# An antibody Fv on a CHCC-type zinc finger domain

The target is a zinc finger CHCC-type domain-containing protein from Alphaproteobacteria, possibly one domain of a longer chain. The binder is an antibody Fv, a VH paired with a VL.

Target: MAEIQIPHYQNTDGYTVIEIPVKKFKCIGANPPHDHPHIYLDMGKNDSIVCPYCSTLYKYNSQLEKDQTIPPNCLVGN

Starting design: VH: QVQLEQSGAEVKKPGSSVKVSCKASGPDALYSYISWVRQAPGQGLEWMGRILLAIGKANYAQKFQGRVTFTADKSTATSYMELRSLKSEDTAVYYCARSGYGIKPYSMAVWGLGTTVTVSS VL: DIVMTQSPLSLPVIPGEPASISCRSSQSLQVSSDVSLLDWYLQKPGQSPQLLIYLASNRASGVPDRFSGSGSGTDFTLTISRVEAEDVGVYYCLQDLYIDGYTFGGGTKLEIK

Modelled complex:
């Protein structure tokens, strides 16, 4: 079975930067009905990436617990 | 408007430790990255690391890993920087600097006045 | 560690004339086609540093429009279109590509001739 969950992040509040504990994820933009196409993003060897739809800058922070984001509560559906 | 208040000057002997405080005030104080930046006499700026006040998690510059500890007291919005095993080259002004997270960028928009730490025998 | 190299080290200027300060990084600071993670700070004599420019080209709140930032990738420039006496001090670039590895440039001292 595919047991790897791809976390989804949202930026409804319009934050410039969101720190996340993973390098492979999906960005949905703002919550519906203002979401953009859900896009898979992979930081690769880098520690950051900018979403091409909403311009959110995501930065990798290995010190975060798997459900944490900075600012808090940007993880969709836990 | 957020302001940063730092503790007073310190004179220390080699081998000891120093603990400098940085209190953030204002309505968004807990939503702060507090960076610590030092400047030796006549020298440039050197970033030491940062702490996120709201969750108390820190990231350290590699040069200081193992020698410095950042802590936070969320009830007072205060960060502490403790530098151990002091040497004469640790004589510097130690600044705290705040960046908000969220809408504002990581940039250090608010700075404390600095705390002079002198290490001499 | 990312090494930030500034030039010149010292820049004497006449008030009213333009000035340019260069900053070069040892690796690209570009995270997208439009975004490079570089700041500029000014430390006036006897003062704490202050933010001038963020994300290579955005002026911080309250910074006069005679200050502008340009460049991307590894090469960045701070330009002052008309230098004023209050602009004296040491200018630093800063990269923040990694959350545990911010580095400053060595500084450029701007002085009145």
């Amino acid at each position: 079975m595919a047991e790897i969950q791809i976390p989804h992040y949202q930026n409804t509040d319009g934050y410039t930067v969101i720190e996340i504990p993973v390098k492979k994820f999906k960005c949905i933009g703002a919550n519906p009905p203002h979401d953009h196409p859900h896009i898979y993003l992979d930081m690769g060897k880098n520690d950051s990436i900018v979403c091409p739809y909403c311009s959110t800058l995501y930065k990798y922070n290995s010190q975060l617990e798997k459900d944490q984001t900075i600012p808090p509560n940007c993880l969709v559906g836990n | 408007q957020v302001q940063l208040e730092q503790s007073g000057a310190e004179v220390k002997k080699p081998g000891s430790s120093v603990k400098v405080s940085c209190k953030a005030s204002g309505p968004d104080a807990l939503y702060s990255y507090i960076s610590w930046v030092r400047q030796a006499p006549g020298q440039g700026l050197e970033w030491m690391g940062r702490i996120l006040l709201a969750i108390g998690k820190a990231n350290y510059a590699q040069k200081f890993q193992g020698r410095v500890t950042f802590t936070a007291d969320k009830s007072t919005a205060t960060s502490y920087m403790e530098l151990r095993s002091l040497k004469s080259e640790d004589t510097a002004v130690y600044y705290c600097a705040r960046s908000g997270y969220g809408i504002k960028p990581y940039s250090m928009a608010v700075w404390g006045l600095g705390t002079t730490v002198t290490v001499s025998s | 560690d990312i090494v930030m190299t500034q030039s010149p080290l010292s820049l004497p200027v006449i008030p009213g004339e333009p000035a340019s300060i260069s900053c070069r990084s040892s690796q690209s600071l570009q995270v997208s086609s439009d975004v490079s993670l570089l700041d500029w700070y000014l430390q006036k004599p006897g003062q704490s540093p202050q933010l001038l420019i963020y994300l290579a080209s955005n002026r911080a709140s309250g910074v006069p429009d005679r200050f502008s930032g340009s460049g991307s990738g590894t090469d960045f420039t701070l330009t002052i279109s008309r230098v004023e006496a209050e602009d004296v001090g040491v200018y630093y670039c800063l990269q923040d590509l990694y959350i545990d590895g911010y580095t400053f440039g060595g500084g450029t001292k701007l002085e009145i001739k």

Residues are numbered sequentially along each chain shown. Structures and outcomes alike are computed, not measured: the effect of each swap is inferred from how a structure prediction model rates the interface.

## The site and the starting contacts

The site combines strand residues of the target, among them Val17, Glu19, Val50 and Lys59, with loops around Thr16, Asn61 to Glu65, and Ile70 to Pro71. In the starting model, VH covers Glu19 and the loops: Tyr33 and Arg50 meet Glu19, Leu52 and Tyr101 lie against Ile70, and Lys57 reaches Gln63 and Glu65. VL sits over Val50, Lys59 and Asp47. Each design below carries several swaps at once and is compared with the best design so far, which at first is the starting one.

## Where CDR-H3 and CDR-L3 meet Lys59

The first design combines VH S99P/Y106N with VL I99V. Tyr106, in CDR-H3, packs against target Val17, Glu19 and Lys59 and hydrogen-bonds to Glu19. VL Ile99, in CDR-L3, packs against Lys59 and Asn61, while VH Ser99 has no steady target contact. Here S99P/Y106N/I99V lowers predicted binding, and the starting design stays in place. The model gives no reliable pose for the variant. Asn is smaller than Tyr and lacks its ring, so poorer cover at position 106 may contribute.

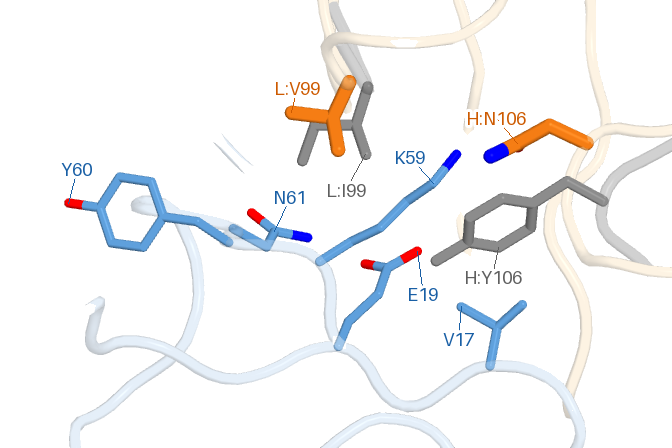
VH Y106N and VL I99V near target Val17, Glu19, Lys59, Tyr60 and Asn61, with old side chains in gray, new ones in orange and target residues in blue. Each close-up shows one of several predicted models, with close polar atoms joined by dashes; the discussion ignores those that don't recur across predictions.

Next come VH I103N and VL D96N/I99L. Ile103 hydrogen-bonds to target Thr16 through its backbone, and VL Asp96 does the same to Lys59. VL Ile99 packs on Lys59 and Asn61. So, the I103N/D96N/I99L variant versus the running best: the variant is predicted to bind weaker, and it is set aside. Its pose is too uncertain to read new contacts from. Asn96 could still offer its backbone, but it lacks the negative charge that Asp holds near positive Lys59, a possible part of the loss.

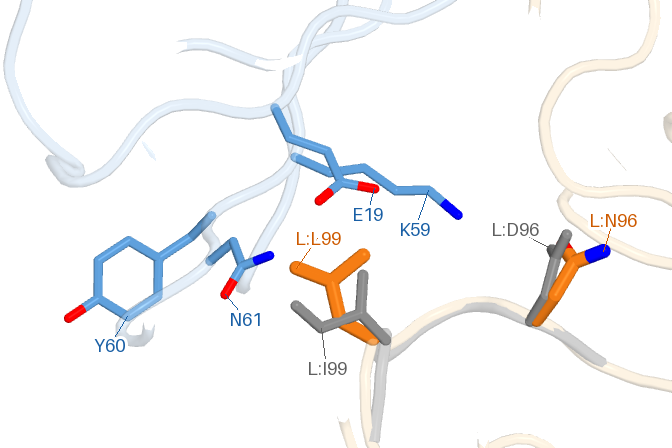
VL I99L and D96N near target Glu19, Lys59, Tyr60 and Asn61.

## CDR-H2 and CDR-H3 over Glu19 and Ile70

This design brings together VH R50S/L52K and VL D96Y. Arg50, in CDR-H2, forms a salt bridge with target Glu19; its neighbor Leu52 packs on Ile70; VL Asp96 makes its backbone hydrogen bond to Lys59. Flagging R50S/L52K/D96Y — probably much looser than the running best, by the model's estimate, so nothing carries forward. No dependable pose emerges. Ser is uncharged and cannot replace the salt bridge to Glu19, which probably matters, though the three swaps are not separated.

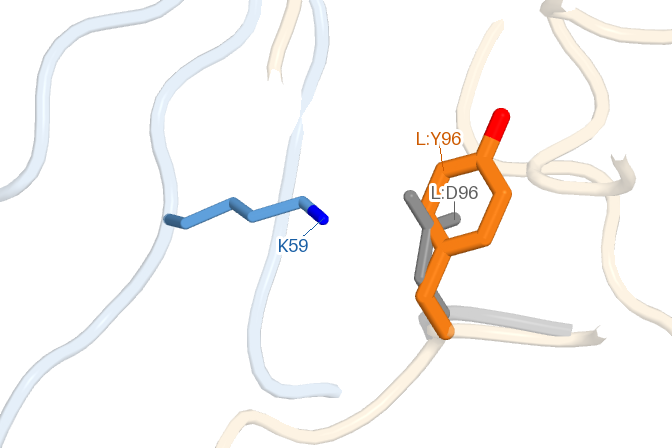
VL D96Y near target Lys59.

VH L52Y/Y101I and VL D96V are tried together. Leu52 packs on target Ile70, Tyr101 in CDR-H3 packs on Ile70 and Pro71, and VL Asp96 bonds to Lys59 through its backbone. Binding-wise, the L52Y/Y101I/D96V variant is badly impaired in the prediction, and the starting design remains the reference. Again the model commits to no clear pose. Ile at 101 is nonpolar but smaller than Tyr and not aromatic, so it may cover Ile70 and Pro71 less fully.

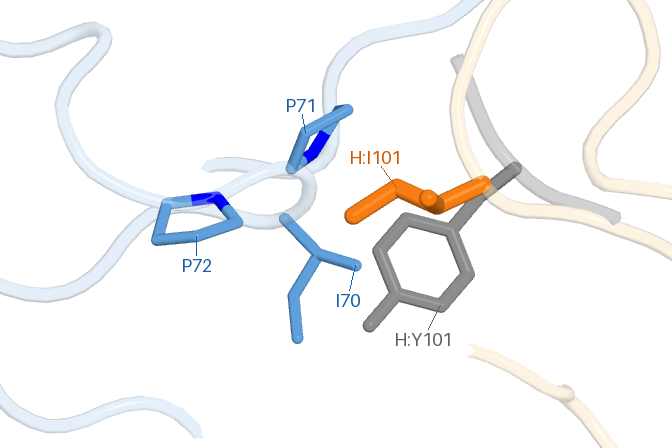
VH Y101I near target Ile70, Pro71 and Pro72.

## Tyr33 of CDR-H1 and Leu37 of CDR-L1

Here the swaps are VH Y33F/N59Q and VL L37G. Tyr33 hydrogen-bonds to target Glu19 and packs on both Glu19 and Ile70. Asn59 makes only light contact with Asn61 and Gln63, as VL Leu37 does with Ser48, Leu57 and Lys59. Here Y33F/N59Q/L37G lowers predicted binding by a large margin, and it is dropped. The variant's contacts cannot be read with confidence. Phe keeps the ring but lacks the hydroxyl, so it cannot hydrogen-bond to Glu19 through its side chain; that may be part of the cost.

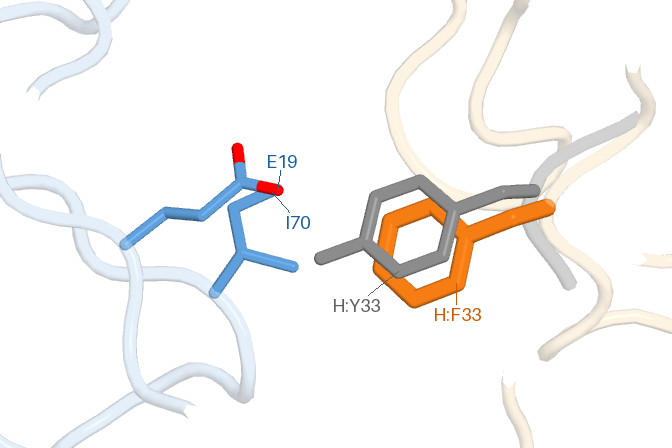
VH Y33F near target Glu19 and Ile70.

The same two positions change again in VH Y33D/I55V with VL L37I. Tyr33 and Leu37 start from the contacts just described, and VH Ile55 grazes target Leu64, Gln68 and Ile70. So, the Y33D/I55V/L37I variant versus the running best: the variant is predicted to bind far weaker, and the starting design is kept. Its pose is not trustworthy either. Asp at 33 would place a negative charge near negative Glu19, a likely source of repulsion.

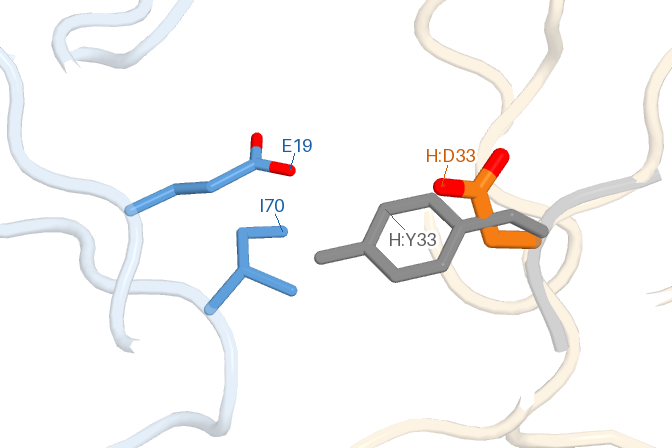
VH Y33D near target Glu19 and Ile70.

## The loop edges and VL position 99

VH Y31E/P105I joins VL I99V. Neither Tyr31, in CDR-H1, nor Pro105, in CDR-H3, has a steady target contact; VL Ile99 packs on Lys59 and Asn61. Flagging Y31E/P105I/I99V — probably tighter than the running best, on the model's reckoning, so all three swaps carry forward. Val99 keeps both of Ile99's contacts, Glu31 and Ile105 still touch nothing steadily, and VL Leu37 now packs on target Leu57. These contacts do not show which swap helps, though the smaller Val evidently still reaches its neighbors.

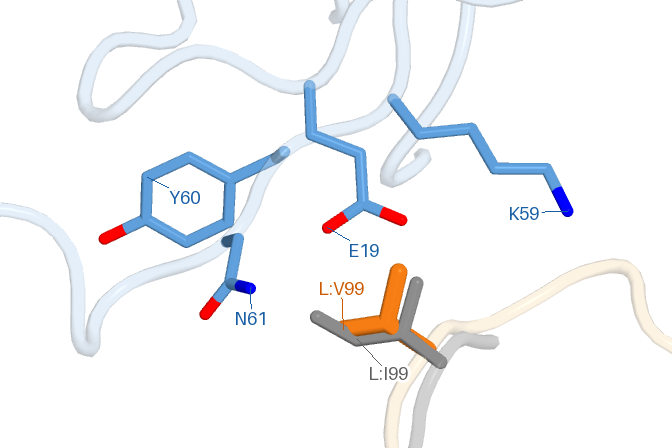
VL I99V near target Glu19, Lys59, Tyr60 and Asn61.

## The CDR-H3 tip and the Gln63 loop

Three neighbors in CDR-H3 change: VH Y101D/G102I/I103T. Tyr101 packs on target Ile70 and Pro71; Gly102 lightly meets Tyr15, Thr16 and Pro71; Ile103 lightly meets Asp13, Gly14 and Tyr15. Binding-wise, the Y101D/G102I/I103T variant is severely impaired in the prediction, so the best design so far is unchanged. The modeled pose shifts, all three positions lose steady contact, and VH Lys57 no longer packs on Gln63. Asp101 brings a charge where Tyr faced nonpolar Ile70 and Pro71, a plausible contributor.

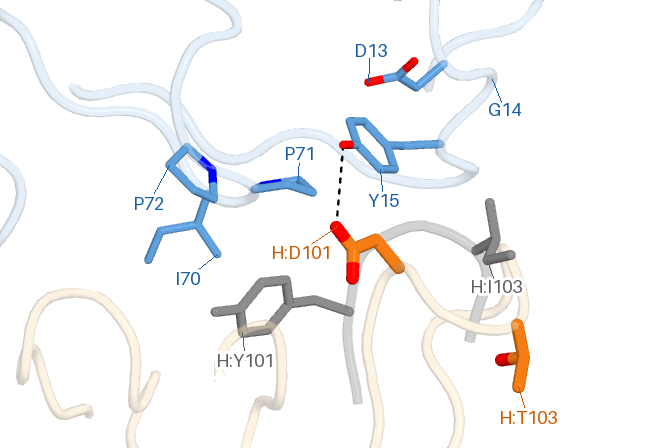
VH Y101D and I103T near target Asp13, Gly14, Tyr15, Ile70, Pro71 and Pro72.

VH K57Q/G102S is combined with VL D96G. Lys57, in CDR-H2, packs on target Gln63 and forms a salt bridge with Glu65. Gly102 touches Tyr15, Thr16 and Pro71 lightly, and VL Asp96 bonds to Lys59 through its backbone. Here K57Q/G102S/D96G sharply lowers predicted binding, and none of it is retained. The model offers no firm pose. Gln is neutral, so it cannot keep a salt bridge with Glu65, which may explain some of the loss.

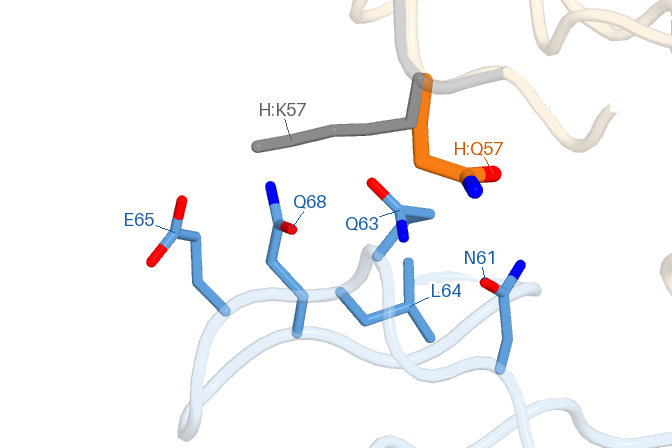
VH K57Q near target Asn61, Gln63, Leu64, Glu65 and Gln68.

The following design holds VH I55L/S99P and VL L97F. Ile55 lightly touches target Leu64, Gln68 and Ile70; Ser99 has no steady contact; VL Leu97 brushes Ser48 and Lys59. So, the I55L/S99P/L97F variant versus the running best: the variant is predicted to bind tighter, and it becomes the best design so far. Leu55 now packs on Gln68, while Phe97 only brushes Lys59 and Pro99 touches nothing steadily. Elsewhere, Glu31 packs on Pro72, and Lys57 and the backbone of Ala58 gain hydrogen bonds to Gln63, though Asn59 loses one to Asn61. Leu55's firmer packing may help, but no single swap can be credited.

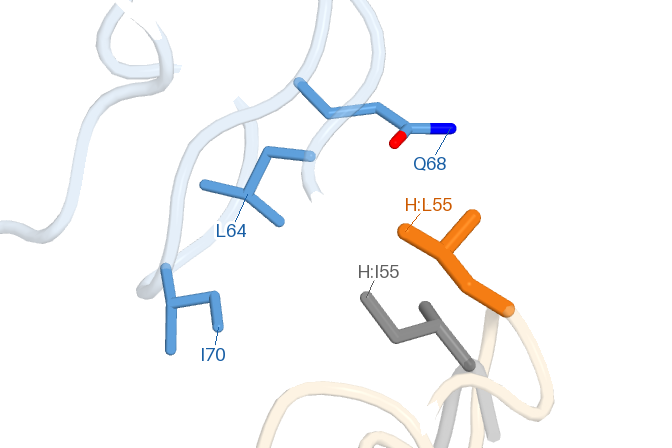
VH I55L near target Leu64, Gln68 and Ile70.

## VL around Lys59, and CDR-H1

All three swaps now fall in VL: Y54D/D96Y/F97R. Tyr54, a framework residue, lightly touches target Thr16; Asp96 bonds to Lys59 through its backbone; Phe97 brushes Lys59. Flagging Y54D/D96Y/F97R — probably far looser than the running best, as modeled, and it is discarded. No settled pose supports a contact list. Arg97 would add a positive charge near positive Lys59, so repulsion is a reasonable suspicion.

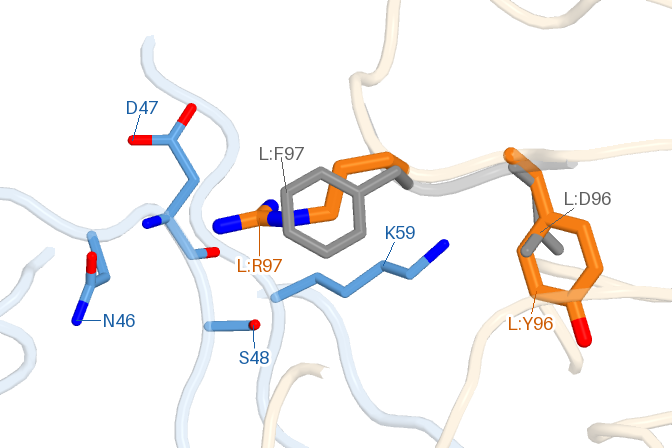
VL F97R and D96Y near target Asn46, Asp47, Ser48 and Lys59.

VH E31Y/Y106G is paired with VL F97L. Glu31 packs on target Pro72. Tyr106 packs on Val17, Glu19 and Lys59, hydrogen-bonds to Glu19, and reaches Thr16 through its backbone. Phe97 makes slight contact with Lys59. Binding-wise, the E31Y/Y106G/F97L variant is greatly impaired in the prediction, leaving the best design so far in place. The pose is different: Tyr31 packs on His36, Pro37 and Tyr53, while Gly106 and Leu97 have no steady contact. Gly has no side chain to cover the surface Tyr106 held, a probable factor.

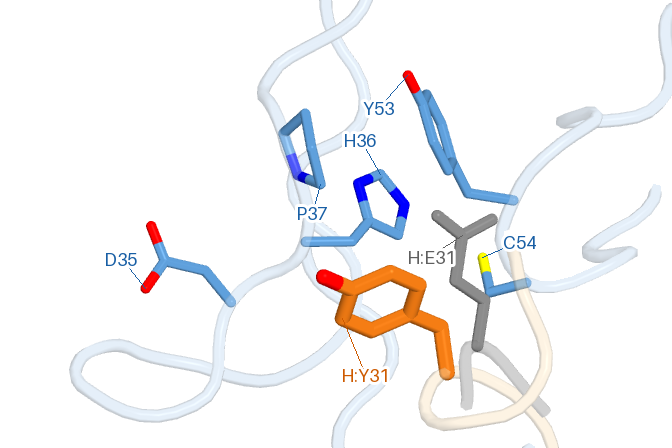
VH E31Y near target Asp35, His36, Pro37, Tyr53 and Cys54, with the old binder laid onto the new pose.

## Ile70, Val50 and Asp47

VH L52V meets VL S32D/Y98G. Leu52 packs on target Ile70, VL Ser32 on Val50, and VL Tyr98 on Asp47. Here L52V/S32D/Y98G lowers predicted binding, and the earlier design stands. Val52 and Asp32 keep their partners, but Gly98 only skims Lys59. Contacts from VH Glu31 to Pro72 and from Lys57 and Ala58 to Gln63 also disappear. Gly lacks the ring that Tyr98 lays on Asp47, which may account for part of this.

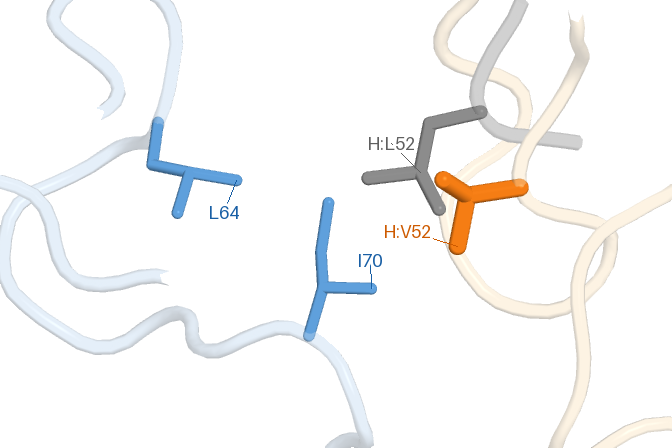
VH L52V near target Leu64 and Ile70.

Next is a VH set, E31M/L52K/K104W. Glu31 packs on target Pro72 and Leu52 on Ile70. Lys104, in CDR-H3, packs on Asp13, Gly14 and Tyr15 and hydrogen-bonds to Thr16 through its backbone. So, the E31M/L52K/K104W variant versus the running best: the variant is predicted to bind far weaker and goes no further. The pose is left unresolved. Lys52 would set a charge against nonpolar Ile70, a likely mismatch, though Trp104 could matter as much.

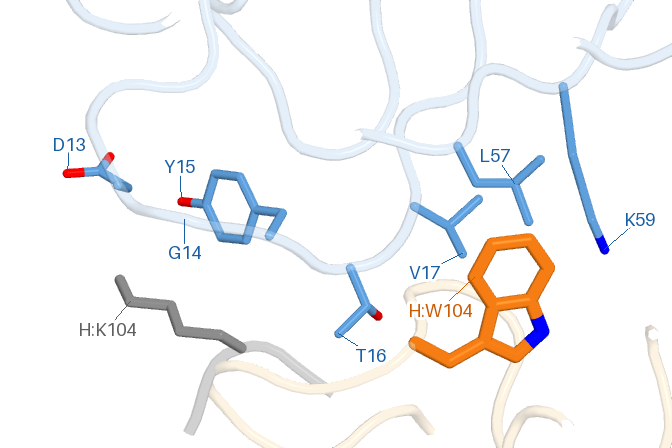
VH K104W near target Asp13, Gly14, Tyr15, Thr16, Val17, Leu57 and Lys59.

## Lys57 and the VL flank

VH E31M/K57Y is tried with VL Y98E. Glu31 packs on target Pro72; Lys57 packs on Gln63, hydrogen-bonds to its backbone and salt-bridges Glu65; VL Tyr98 packs on Asp47. Flagging E31M/K57Y/Y98E — probably looser than the running best, by prediction, so the best design so far holds. Met31 keeps Pro72, and Tyr57 packs on Gln63 and Leu64 without the salt bridge. Glu98 has no steady contact; its negative charge suits Asp47 poorly, which may add to the loss.

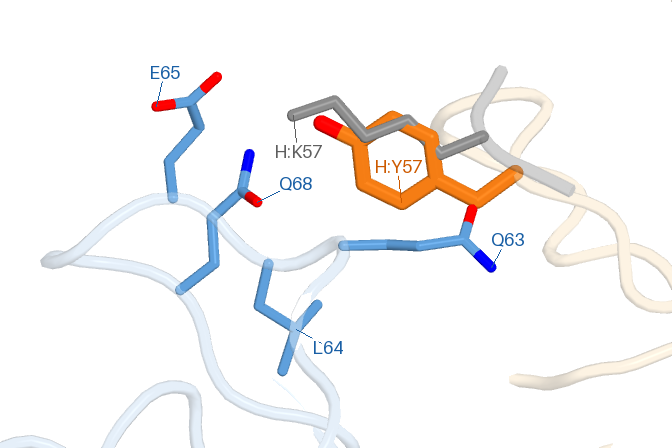
VH K57Y near target Gln63, Leu64, Glu65 and Gln68.

K57Y returns in VH, now with VL L37W/V99P. Lys57 holds the Gln63 and Glu65 contacts just described, while VL Leu37 packs on target Leu57 and Val99 on Lys59. Binding-wise, the K57Y/L37W/V99P variant is heavily impaired in the prediction, and it is not adopted. The model reaches no convincing pose. Tyr carries no positive charge for Glu65, a likely cost, but the two VL swaps may weigh in too.

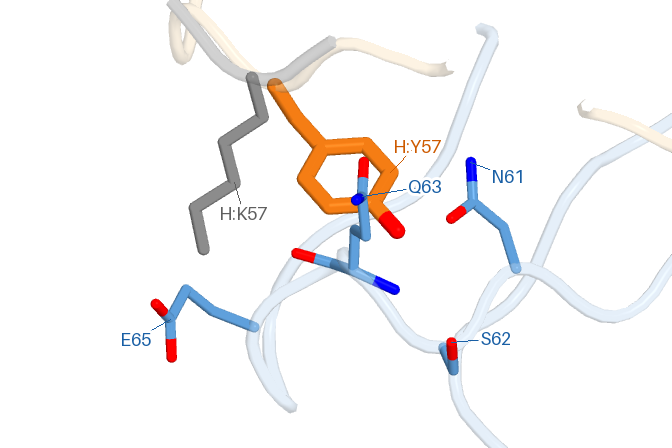
VH K57Y near target Asn61, Ser62, Gln63 and Glu65.

Finally, VL takes S32R/V35E/Y98F. Ser32 packs on target Val50, Val35 lightly touches Val50 and Leu57, and Tyr98 packs on Asp47. Here S32R/V35E/Y98F strongly lowers predicted binding, and the best design so far is kept. Arg32 still packs on Val50 and gains a hydrogen bond to the backbone of Ser55, and Phe98 still packs on Asp47. Glu35 touches nothing steadily, and VH loses its contacts from Lys57 and Ala58 to Gln63. A charge at 35 probably fits poorly beside nonpolar Val50 and Leu57.

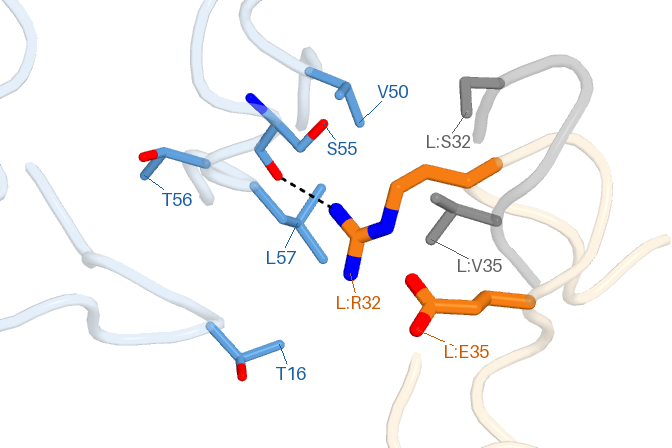
VL S32R and V35E near target Thr16, Val50, Ser55, Thr56 and Leu57.

## The overall best design

The best design overall is the one that added I55L/S99P/L97F to Y31E/P105I/I99V. It is predicted to bind far better than the starting design, with moderate confidence in its interface.

Final design: VH: QVQLEQSGAEVKKPGSSVKVSCKASGPDALESYISWVRQAPGQGLEWMGRILLALGKANYAQKFQGRVTFTADKSTATSYMELRSLKSEDTAVYYCARPGYGIKIYSMAVWGLGTTVTVSS VL: DIVMTQSPLSLPVIPGEPASISCRSSQSLQVSSDVSLLDWYLQKPGQSPQLLIYLASNRASGVPDRFSGSGSGTDFTLTISRVEAEDVGVYYCLQDFYVDGYTFGGGTKLEIK

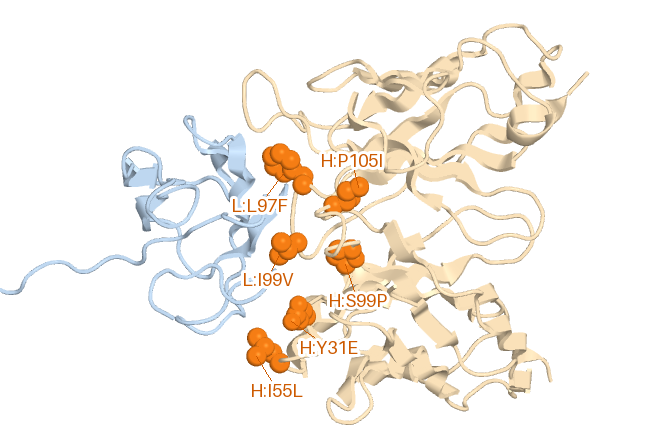
The whole final complex, with the target in pale blue, the binder in pale orange and the side chains that differ from the start as orange spheres.

## What this target wants from a binder

The predictions favor a VH that matches charge at two points: Arg50 for target Glu19, and Lys57 for Glu65. Replacing Lys57 with Gln or Tyr accompanies a loss every time. Between them, the predictions favor a nonpolar side chain at VH 52 against Ile70. Leu is the best seen; Lys, Tyr and even Val appear only in weaker designs.

Aromatic residues are favored at VH 33, 101 and 106. Tyr33 and Tyr106 can also hydrogen-bond to Glu19, and Phe at 33 does not rescue its design. In VL, Asp96 beside Lys59 is worth keeping, since Asn, Tyr, Val and Gly all come with losses. So are Leu37 near Leu57 and Tyr98 on Asp47, although Phe98 keeps its contact and its design may fail for other reasons.

The edges look more forgiving. VH 31, 55, 99 and 105 and VL 97 and 99 all accept a change in the improved designs, though VL 99 is kept only as Val, while Leu and Pro there come with losses. The predictions advise against negative charge facing Glu19 or Asp47, positive charge crowding Lys59, and any charge set against Ile70 or the Val50 and Leu57 patch. Because every swap traveled with others, these are leanings rather than isolated effects, and whether any of these designs binds remains unknown.